The target is a YgiT-type zinc finger protein from a Candidatus Woesearchaeota archaeon, possibly just one domain of it: MKKCYICGKGELKKKIIPYKLYGIEVGKYKGEKCTKCGEVFYSEEEVDRMTKRVKELGLWGLETKTKVTKVGNSLDIRINKKIVEFLNIKQGEEVTIYPESKGKLVITI

The starting binder is a nanobody of 115 residues: QVQLQESGGGLVQAGGSLRLSCAASGSNLFFRPMTWYRQAPGKQREWVATMGLQGNIHYASSVEGRFTLSRDNAKNTVYLQMNSLKPEDTAVYYCNLVRGGRAYWGQGTQVTVSS

This is the structural model for those sequences.
Amino acid sequence: MKKCYICGKGELKKKIIPYKLYGIEVGKYKGEKCTKCGEVFYSEEEVDRMTKRVKELGLWGLETKTKVTKVGNSLDIRINKKIVEFLNIKQGEEVTIYPESKGKLVITI
Amino acid sequence: QVQLQESGGGLVQAGGSLRLSCAASGSNLFFRPMTWYRQAPGKQREWVATMGLQGNIHYASSVEGRFTLSRDNAKNTVYLQMNSLKPEDTAVYYCNLVRGGRAYWGQGTQVTVSS
């Protein structure tokens, strides 16, 4: 068995491993999992299949950068079109907003 | 050809902050673990933090709570935000990408924390 590329201490075991993105199951793919640190490595062939499936599911490119905008004495954050479509956000919808930490804002739809 | 380039190192006072970048070319970062290591003079290379395939992030205990790993997939870049720096954090910082059963390394960026 190969040693883990990251920790160097565990062995890599071949497994079928589910991959999820944004809470959506993309699929199950052949991978190698470290017995010590738990990190997972996929072949490039599997990565190509994963990429194709992520694009088919409309999940490619949902992580974006945006700038905070000042409106009067308050600040606004624009939610881009892809995120609005993925989450099915409607105008007028009430959401819950709270800080999860000093660096993280959570919006619950 | 896969190439990694670190940047953002420098000299900073203890308690200060730095943000390191690792820009990749020849491969996207998606579905592949990205890792930061550091090496102080005369010491073995030390694991610092890993961003796993599903966005799960792991930190070495010596940096947890002070360092934050993030990514920008559009720029093919991983960031290491280093806060509350200590002289013990002085090292050359390397990023690493594992792709197709091979490990790829950047040339490193020097971080020096003065007391």
């Amino acid at each position: 068995m190969k040693k883990c590329y990251i920790c160097g201490k565990g062995e890599l075991k071949k497994k079928i491993i589910p991959y999820k993105l944004y809470g959506i199951e993309v699929g199950k793919y052949k991978g190698e999992k470290c017995t010590k640190c738990g990190e997972v490595f996929y072949s490039e062939e599997e990565v190509d299949r994963m990429t194709k499936r992520v694009k088919e599911l409309g999940l490619w490119g949902l992580e974006t950068k945006t700038k905070v905008t000042k409106v009067g004495n308050s600040l606004d954050i624009r939610i881009n079109k892809k995120i609005v479509e993925f989450l099915n956000i409607k105008q007028g919808e009430e959401v819950t907003i709270y800080p999860e930490s000093k660096g993280k804002l959570v919006i619950t739809i | 050809q896969v190439q990694l380039q670190e940047s953002g190192g420098g000299l900073v006072q203890a308690g200060g902050s730095l943000r390191l970048s690792c820009a990749a070319s020849g491969s996207n970062l998606f579905f592949r673990p990205m890792t930061w290591y550091r090496q102080a003079p005369g010491k073995q290379r030390e694991w610092v933090a890993t961003m796993g395939l599903q966005g799960n992030i792991h930190y070495a205990s010596s940096v947890e709570g002070r360092f934050t790993l993030s990514r920008d997939n559009a720029k093919n870049t991983v960031y290491l935000q280093m806060n509350s720096l200590k002289p013990e954090d002085t090292a050359v910082y390397y990023c690493n990408l594992v792709r197709g059963g091979r490990a790829y390394w950047g040339q490193g960026t020097q971080v020096t924390v003065s007391s």

Residues are numbered sequentially along each chain, without an antibody numbering scheme. The site spans helical target residues (Glu44, Val47, Met50, Thr51, Val54), strand residues (Tyr19, Glu39, Val40, Phe41) and loop residues including Tyr5, Ile6, Tyr42, Trp60, Glu63 and Lys65. The nanobody meets it with all three binding loops, CDR1 to CDR3, and part of its framework. Every structure and outcome here is a prediction, with no binding experiment behind it.

What happens when F30G removes a ring from the binder's CDR1? The design comes out far behind the start in the prediction. Phe30 rests against the target's Leu21 and Trp60, and with glycine the model cannot place the binder reliably. Lost hydrophobic contact or a looser loop could be responsible in this setting.

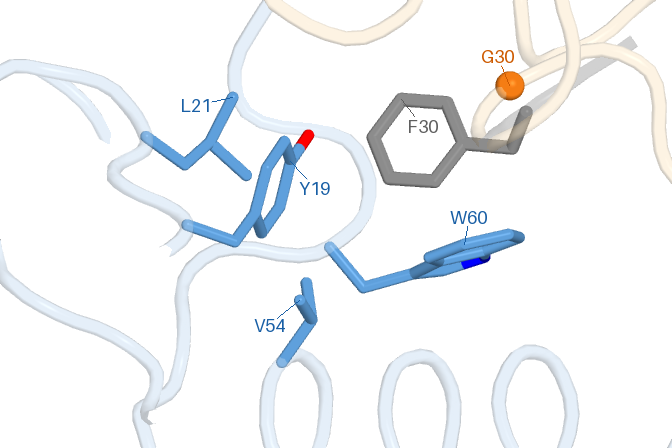
F30G is shown near target Leu21 and Trp60, with the old side chain in gray, the new in orange and target residues in blue. In every panel, a dashed line is a polar contact in that particular model; only those that persist from model to model count as bonds in the text.

How does the start respond to F30I and F31W in CDR1, together with R99N in CDR3? It ranks far lower, with no dependable model of the complex. Besides altering position 30, this step enlarges Phe31, which nestles among target Tyr19, Val47, Met50, Thr51 and Val54, and removes the charge that pairs Arg99 with target Glu44. Their effects cannot be separated.

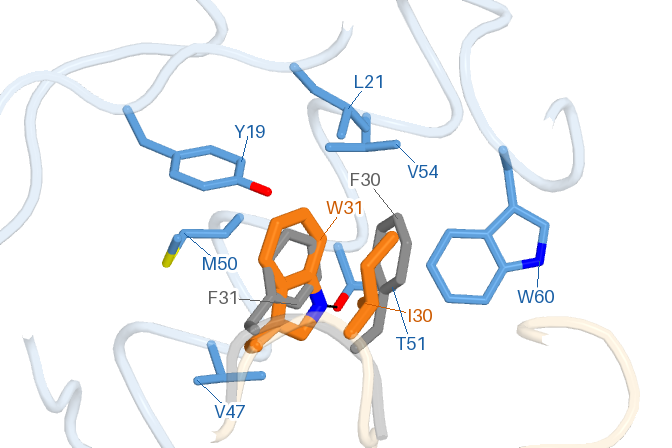
F31W and F30I are shown with target Tyr19, Leu21, Met50 and Trp60.

What does L53S do in CDR2? It is expected to help, and becomes the running best. Leucine only leans on target Val40 and Tyr42. Serine keeps the Tyr42 contact and hydrogen-bonds to Glu39 and the backbone of Val40, while its own backbone also bonds to Glu39. Satisfying these polar groups plausibly outweighs the contacts lost elsewhere, between binder Phe30 and target Leu21 and between binder Asp72 and target Lys65.

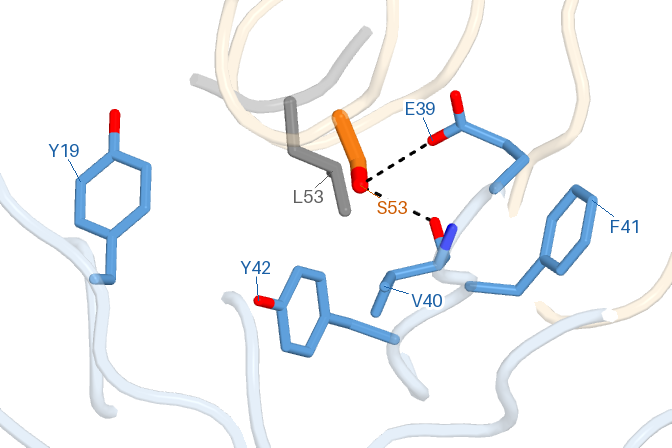
L53S is shown beside target Glu39, Val40 and Tyr42.

With Ser53 in place, what is the effect of F31Y? The prediction is about level, so Phe31 stays. Tyrosine keeps the ring against target Tyr19, Val47, Met50 and Thr51 and adds hydrogen bonding to Thr51, but loses Val54. The polar gain may simply offset the cost of burying a hydroxyl.

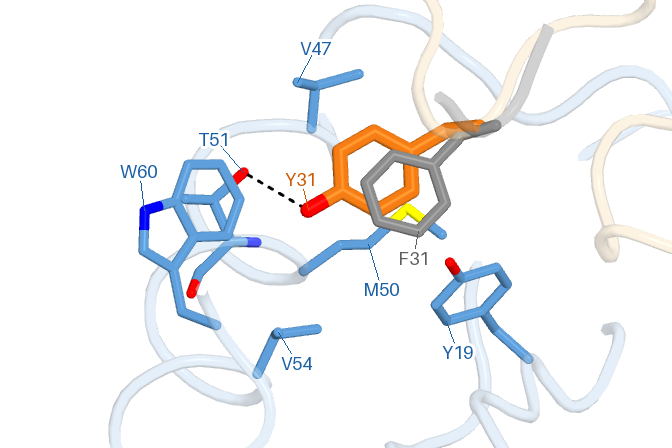
F31Y is shown among target Tyr19, Val47, Met50 and Thr51.

Where do F31V, S53F and CDR3's V98F leave the design? Far behind the running best in the prediction. Val31 touches target Tyr42 but no longer reaches Thr51 or Val54. Phe53 lies against Tyr19, Val40 and Tyr42 without serine's side-chain hydrogen bonds, and Phe98 meets the same Tyr5 and Phe41 that valine does. The losses at 31 and 53 are both plausible causes.

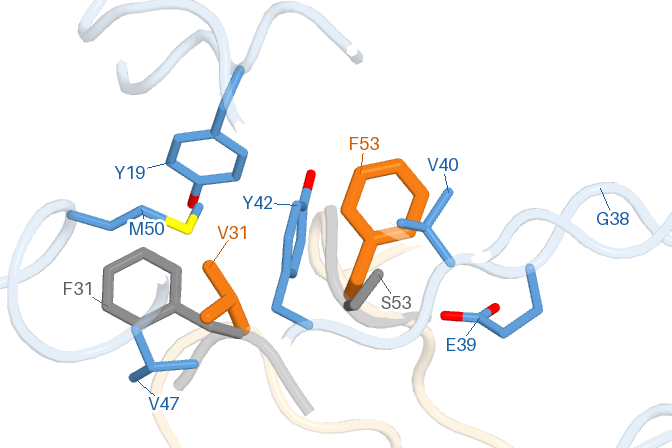
F31V and S53F are shown with target Tyr19, Glu39, Tyr42 and Met50.

And if F31V is combined with S53I and Q54Y? This is expected to hurt badly, and no trustworthy binding arrangement emerges. The step removes the ring at 31, the hydroxyl at 53 and the glutamine in CDR2 that bonds to the backbone of target Pro18, so no single mutation can be blamed.

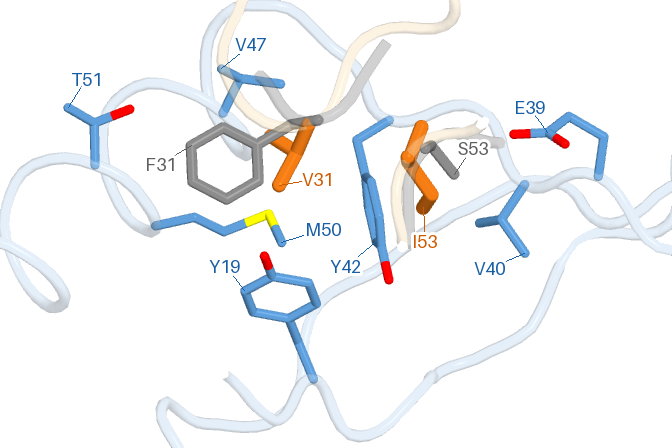
F31V and S53I are shown near target Tyr19, Glu39, Val40 and Val47.

What about F31I with T35Y in CDR1 and T50S in CDR2? The design ranks far lower, and its position on the target is uncertain. Beforehand, both threonines only graze target Ile6, with Thr50 also brushing Glu39. Isoleucine may fill the space of Phe31 poorly, though a bulky tyrosine at 35 could also interfere.

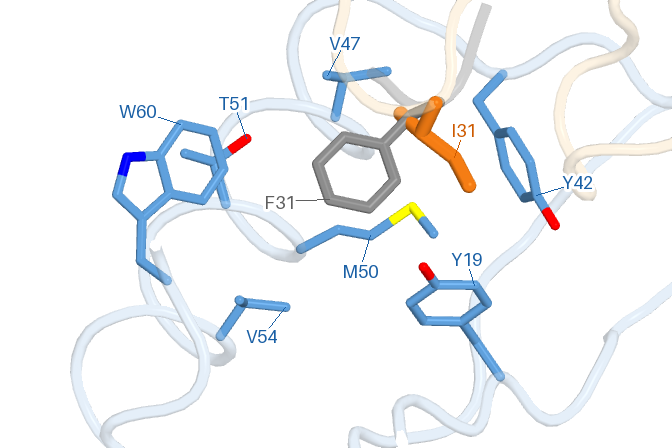
F31I is shown among target Tyr19, Val47, Met50 and Val54.

How does F30G fare on the design carrying Ser53? It ranks about the same and is not kept. Here Phe30 contacts only target Trp60, and glycine merely skims Val47. The ring has already lost Leu21, and the new CDR2 hydrogen bonds may hold the binder without it. A mutation's effect can depend on the rest of the design.

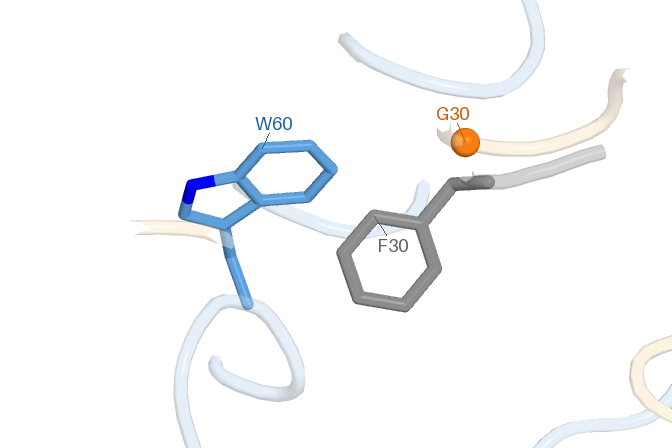
F30G is shown next to target Trp60.

What comes of F31N alone? It is expected to hurt greatly. Asparagine hydrogen-bonds to target Tyr19 and still touches Met50, but gives up Val47, Thr51 and Val54. Binder Phe30 picks up contacts with Tyr19, Met50 and Thr51 without rescuing the result. This suggests that the largely hydrophobic patch needs a ring supplied from position 31.

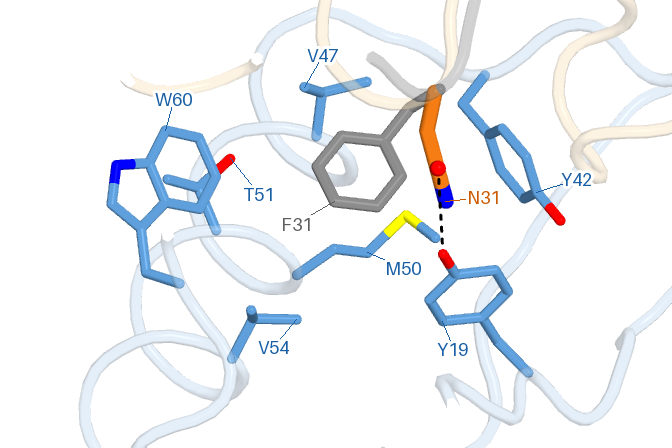
F31N is shown with target Tyr19, Val47, Met50 and Thr51.

How does T50P affect the design? The ranking hardly moves, and threonine stays. Its faint contacts with target Ile6 and Glu39 disappear, and proline makes no lasting ones, so this position seems to contribute little directly.

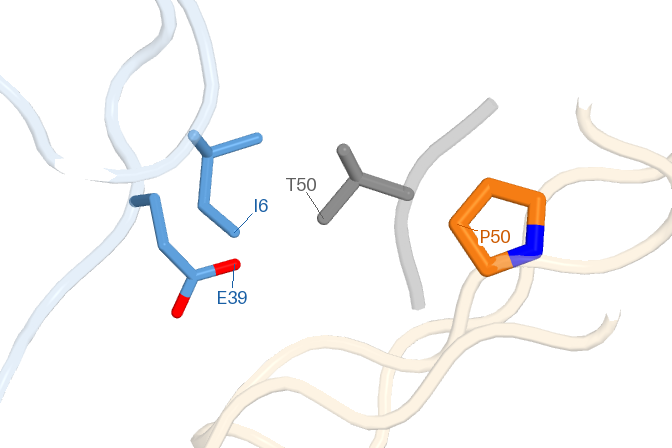
T50P is shown near target Ile6 and Glu39.

What does V98T change? Very little in the prediction, so valine remains. Threonine has nearly the same branched shape and sits against the same target rings, Tyr5 and Phe41, suggesting that shape matters more here than polarity. New framework contacts with target Gly61 and Thr64 bring no evident benefit.

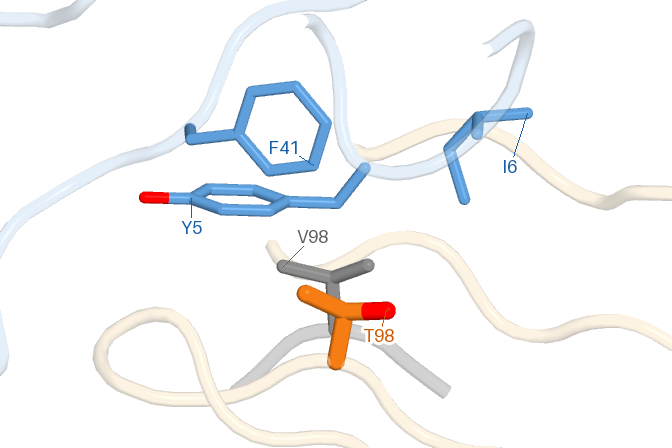
V98T is shown against target Tyr5, Ile6 and Phe41.

How do N28L in CDR1, V98L and R99H work together? They come out far behind in the prediction. Leu28 gains packing on target Thr51 and Trp60, but Leu98 trades Phe41 for Ile6, and His99 offers Glu44 a hydrogen bond in place of a salt bridge. Either CDR3 change could be costly, though neither is tested alone.

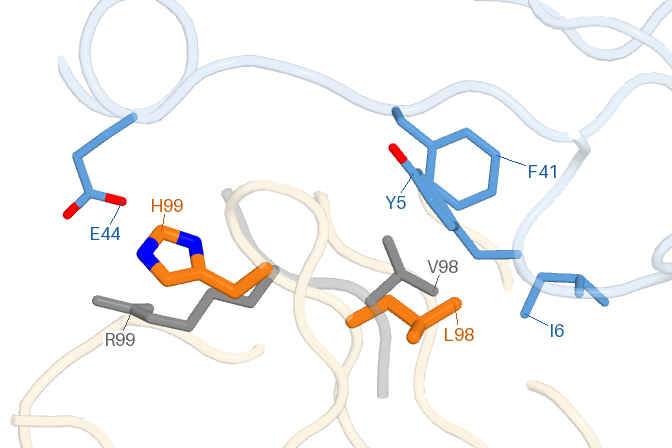
V98L and R99H are shown with target Tyr5, Ile6, Phe41 and Glu44.

What happens with S53R? It ranks higher and takes over as the running best. Arginine replaces serine's side-chain hydrogen bonds with a salt bridge to target Glu39 and lies along Val40 and Tyr42, while its backbone bonds to Tyr19 as well as Glu39. Binder Gln54 also gains a bond to the backbone of target Lys20. A long, positive side chain appears to suit this mix of acidic and hydrophobic surface.

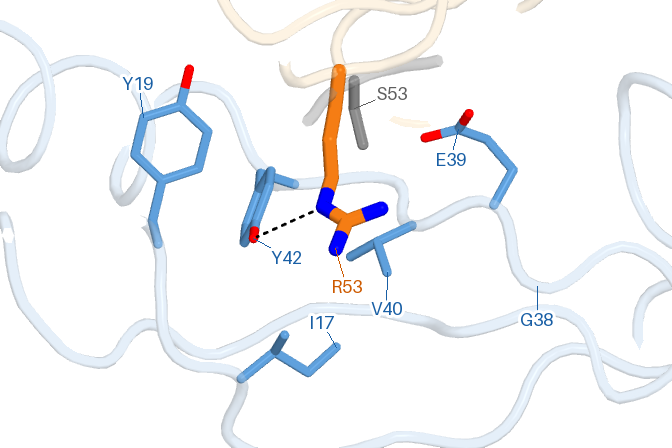
S53R is shown beside target Tyr19, Glu39, Val40 and Tyr42.

With Arg53 carried forward, what does L29I do in CDR1? It is expected to hurt. Neither residue has a persistent contact with the target, and binder Phe30 even regains target Leu21, so the contacts do not explain the drop.

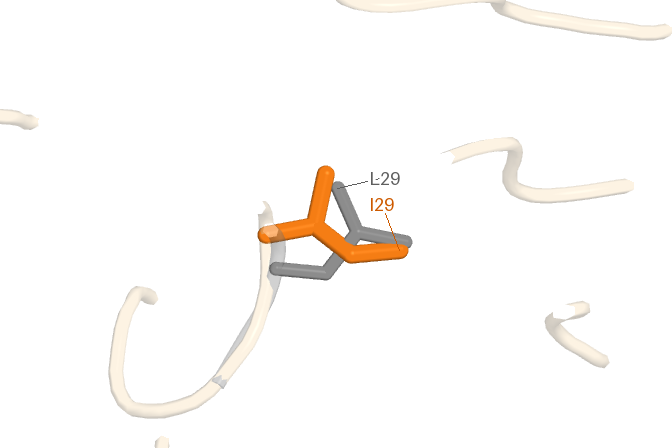
L29I is shown with no target residue close enough to draw.

What is the result of N28W, F31Y and R53Y together? The design ranks lower. Trp28 settles against target Trp60, while Tyr31 bonds to Thr51 but loses Trp60. Tyr53 touches Ile17, Val40 and Tyr42 but cannot form the salt bridge with Glu39, and binder contacts with target Tyr5, Ile6 and Glu63 thin out. Since F31Y was neutral earlier, the lost charge is a reasonable but unproven suspect.

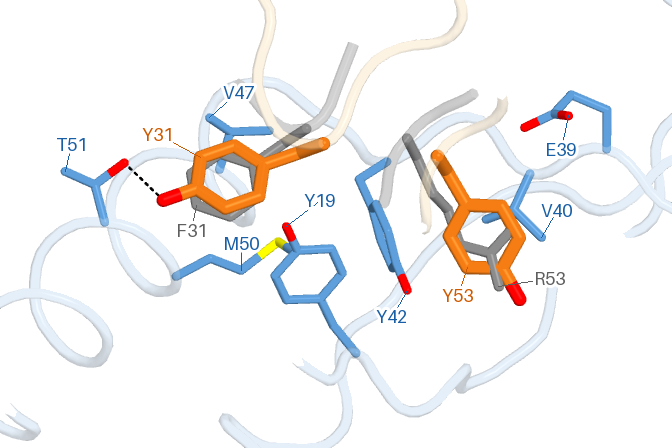
F31Y and R53Y are shown with target Tyr19, Glu39, Tyr42 and Thr51.

Where does Q54S with G101S and A103Q, both in CDR3, place the design? Roughly level with the running best, which stands. Ser54 still touches target Tyr19 but drops the bond to the Lys20 backbone. Ser101 loses glycine's backbone bond to Tyr5, while Gln103 packs against Tyr5, which alanine does not reach. Gains and losses may cancel.

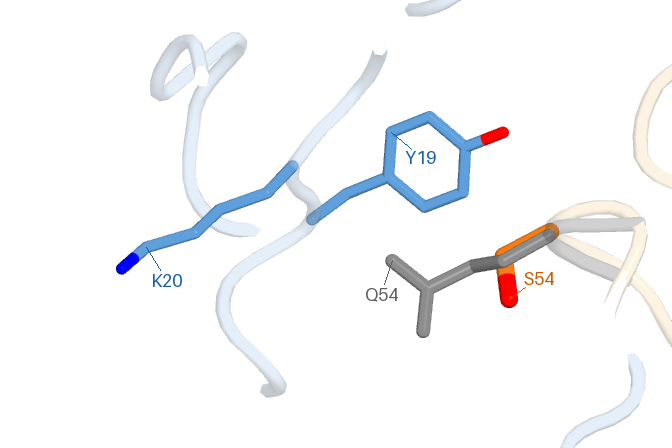
Q54S is shown near target Tyr19 and Lys20.

And Q54S by itself? It ranks about the same and is set aside. The contact with target Tyr19 survives, while the Lys20 bond and binder Arg53's backbone bond to Tyr19 vanish. Neither seems essential.

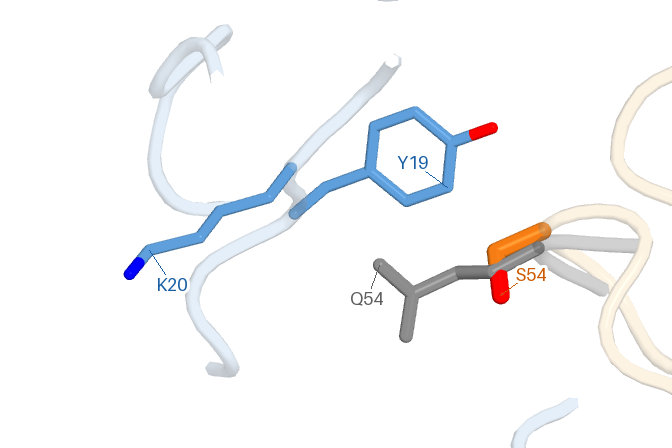
Q54S alone is shown beside target Tyr19 and Lys20.

What follows from R53S, Q54S and A103Q in one step? The design comes out ahead in the prediction and becomes the running best. Ser53 gives up the salt bridge but hydrogen-bonds to target Glu39 and the Val40 backbone, keeping its own backbone bonds to Tyr19 and Glu39. Ser54 only brushes Tyr19, and Gln103 both packs on Tyr5 and bonds to its backbone. Contacts from binder Phe31 to Trp60, Pro33 to Ile6 and Asn73 to Glu63 are lost. Since serine earlier trailed arginine and Q54S alone was neutral, Gln103 or the combination may be responsible, but A103Q is never isolated.

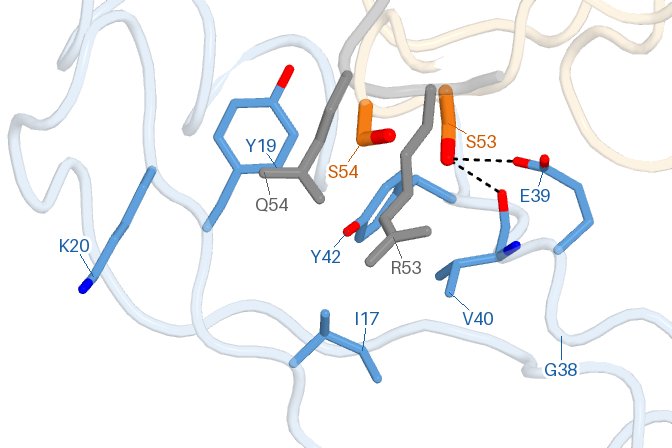
R53S and Q54S are shown with target Tyr19, Glu39, Val40 and Tyr42.

How does this design respond to V98W? It ranks lower. Tryptophan keeps target Tyr5 and Phe41 and adds Tyr42, but the binder's framework Tyr37 loses its bonds to the backbone of Tyr5 and Ile6, and Gln103 loses its bond to Tyr5. The large ring probably nudges this target loop away from its partners.

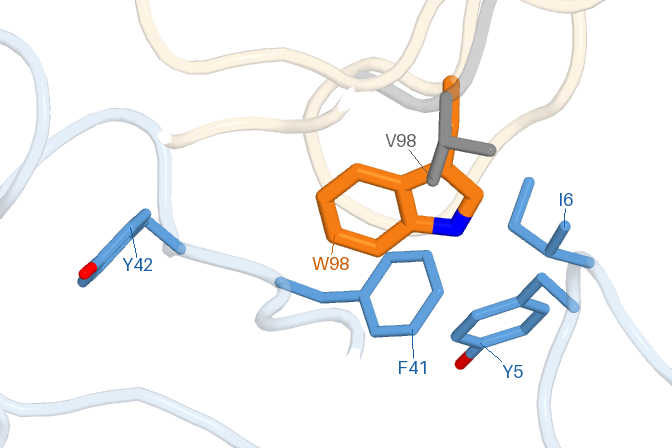
V98W is shown among target Tyr5, Ile6, Phe41 and Tyr42.

The best design overall carries L53S, Q54S and A103Q relative to the start. It ranks far higher than the start, and its interface is predicted with confidence.

Its sequence is: QVQLQESGGGLVQAGGSLRLSCAASGSNLFFRPMTWYRQAPGKQREWVATMGSSGNIHYASSVEGRFTLSRDNAKNTVYLQMNSLKPEDTAVYYCNLVRGGRQYWGQGTQVTVSS

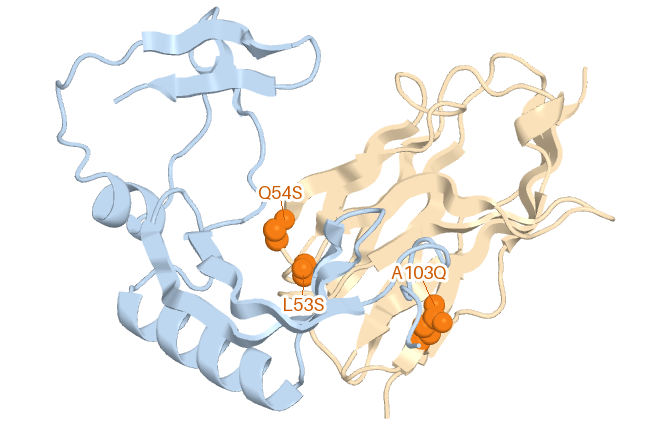
The whole final complex is shown with the target in pale blue, the binder in pale orange and the side chains that differ from the start as orange spheres.

For this target, the predictions favor phenylalanine or tyrosine at binder position 31, set among target Tyr19, Val47, Met50, Thr51 and Val54. At 53 they favor a side chain that engages target Glu39, whether serine by hydrogen bonding or arginine by charge. Position 98 suits compact valine or threonine against target Tyr5 and Phe41. Binder Tyr37 and Gln103 hold the backbone of the Tyr5 loop in the best design, while Arg32 and Arg99 pair with target Glu44 and Arg71 with Glu63, although none of these is tested alone. Positions 50 and 54 tolerate the single mutations tried, and Phe30 appears dispensable with Ser53 but not in the starting design.

The predictions argue against asparagine at 31, tryptophan at 98 and isoleucine at 29. On the weaker evidence of combined mutations, they also discourage aliphatic residues or tryptophan at 31, bulky uncharged residues at 53 and the loss of Arg99.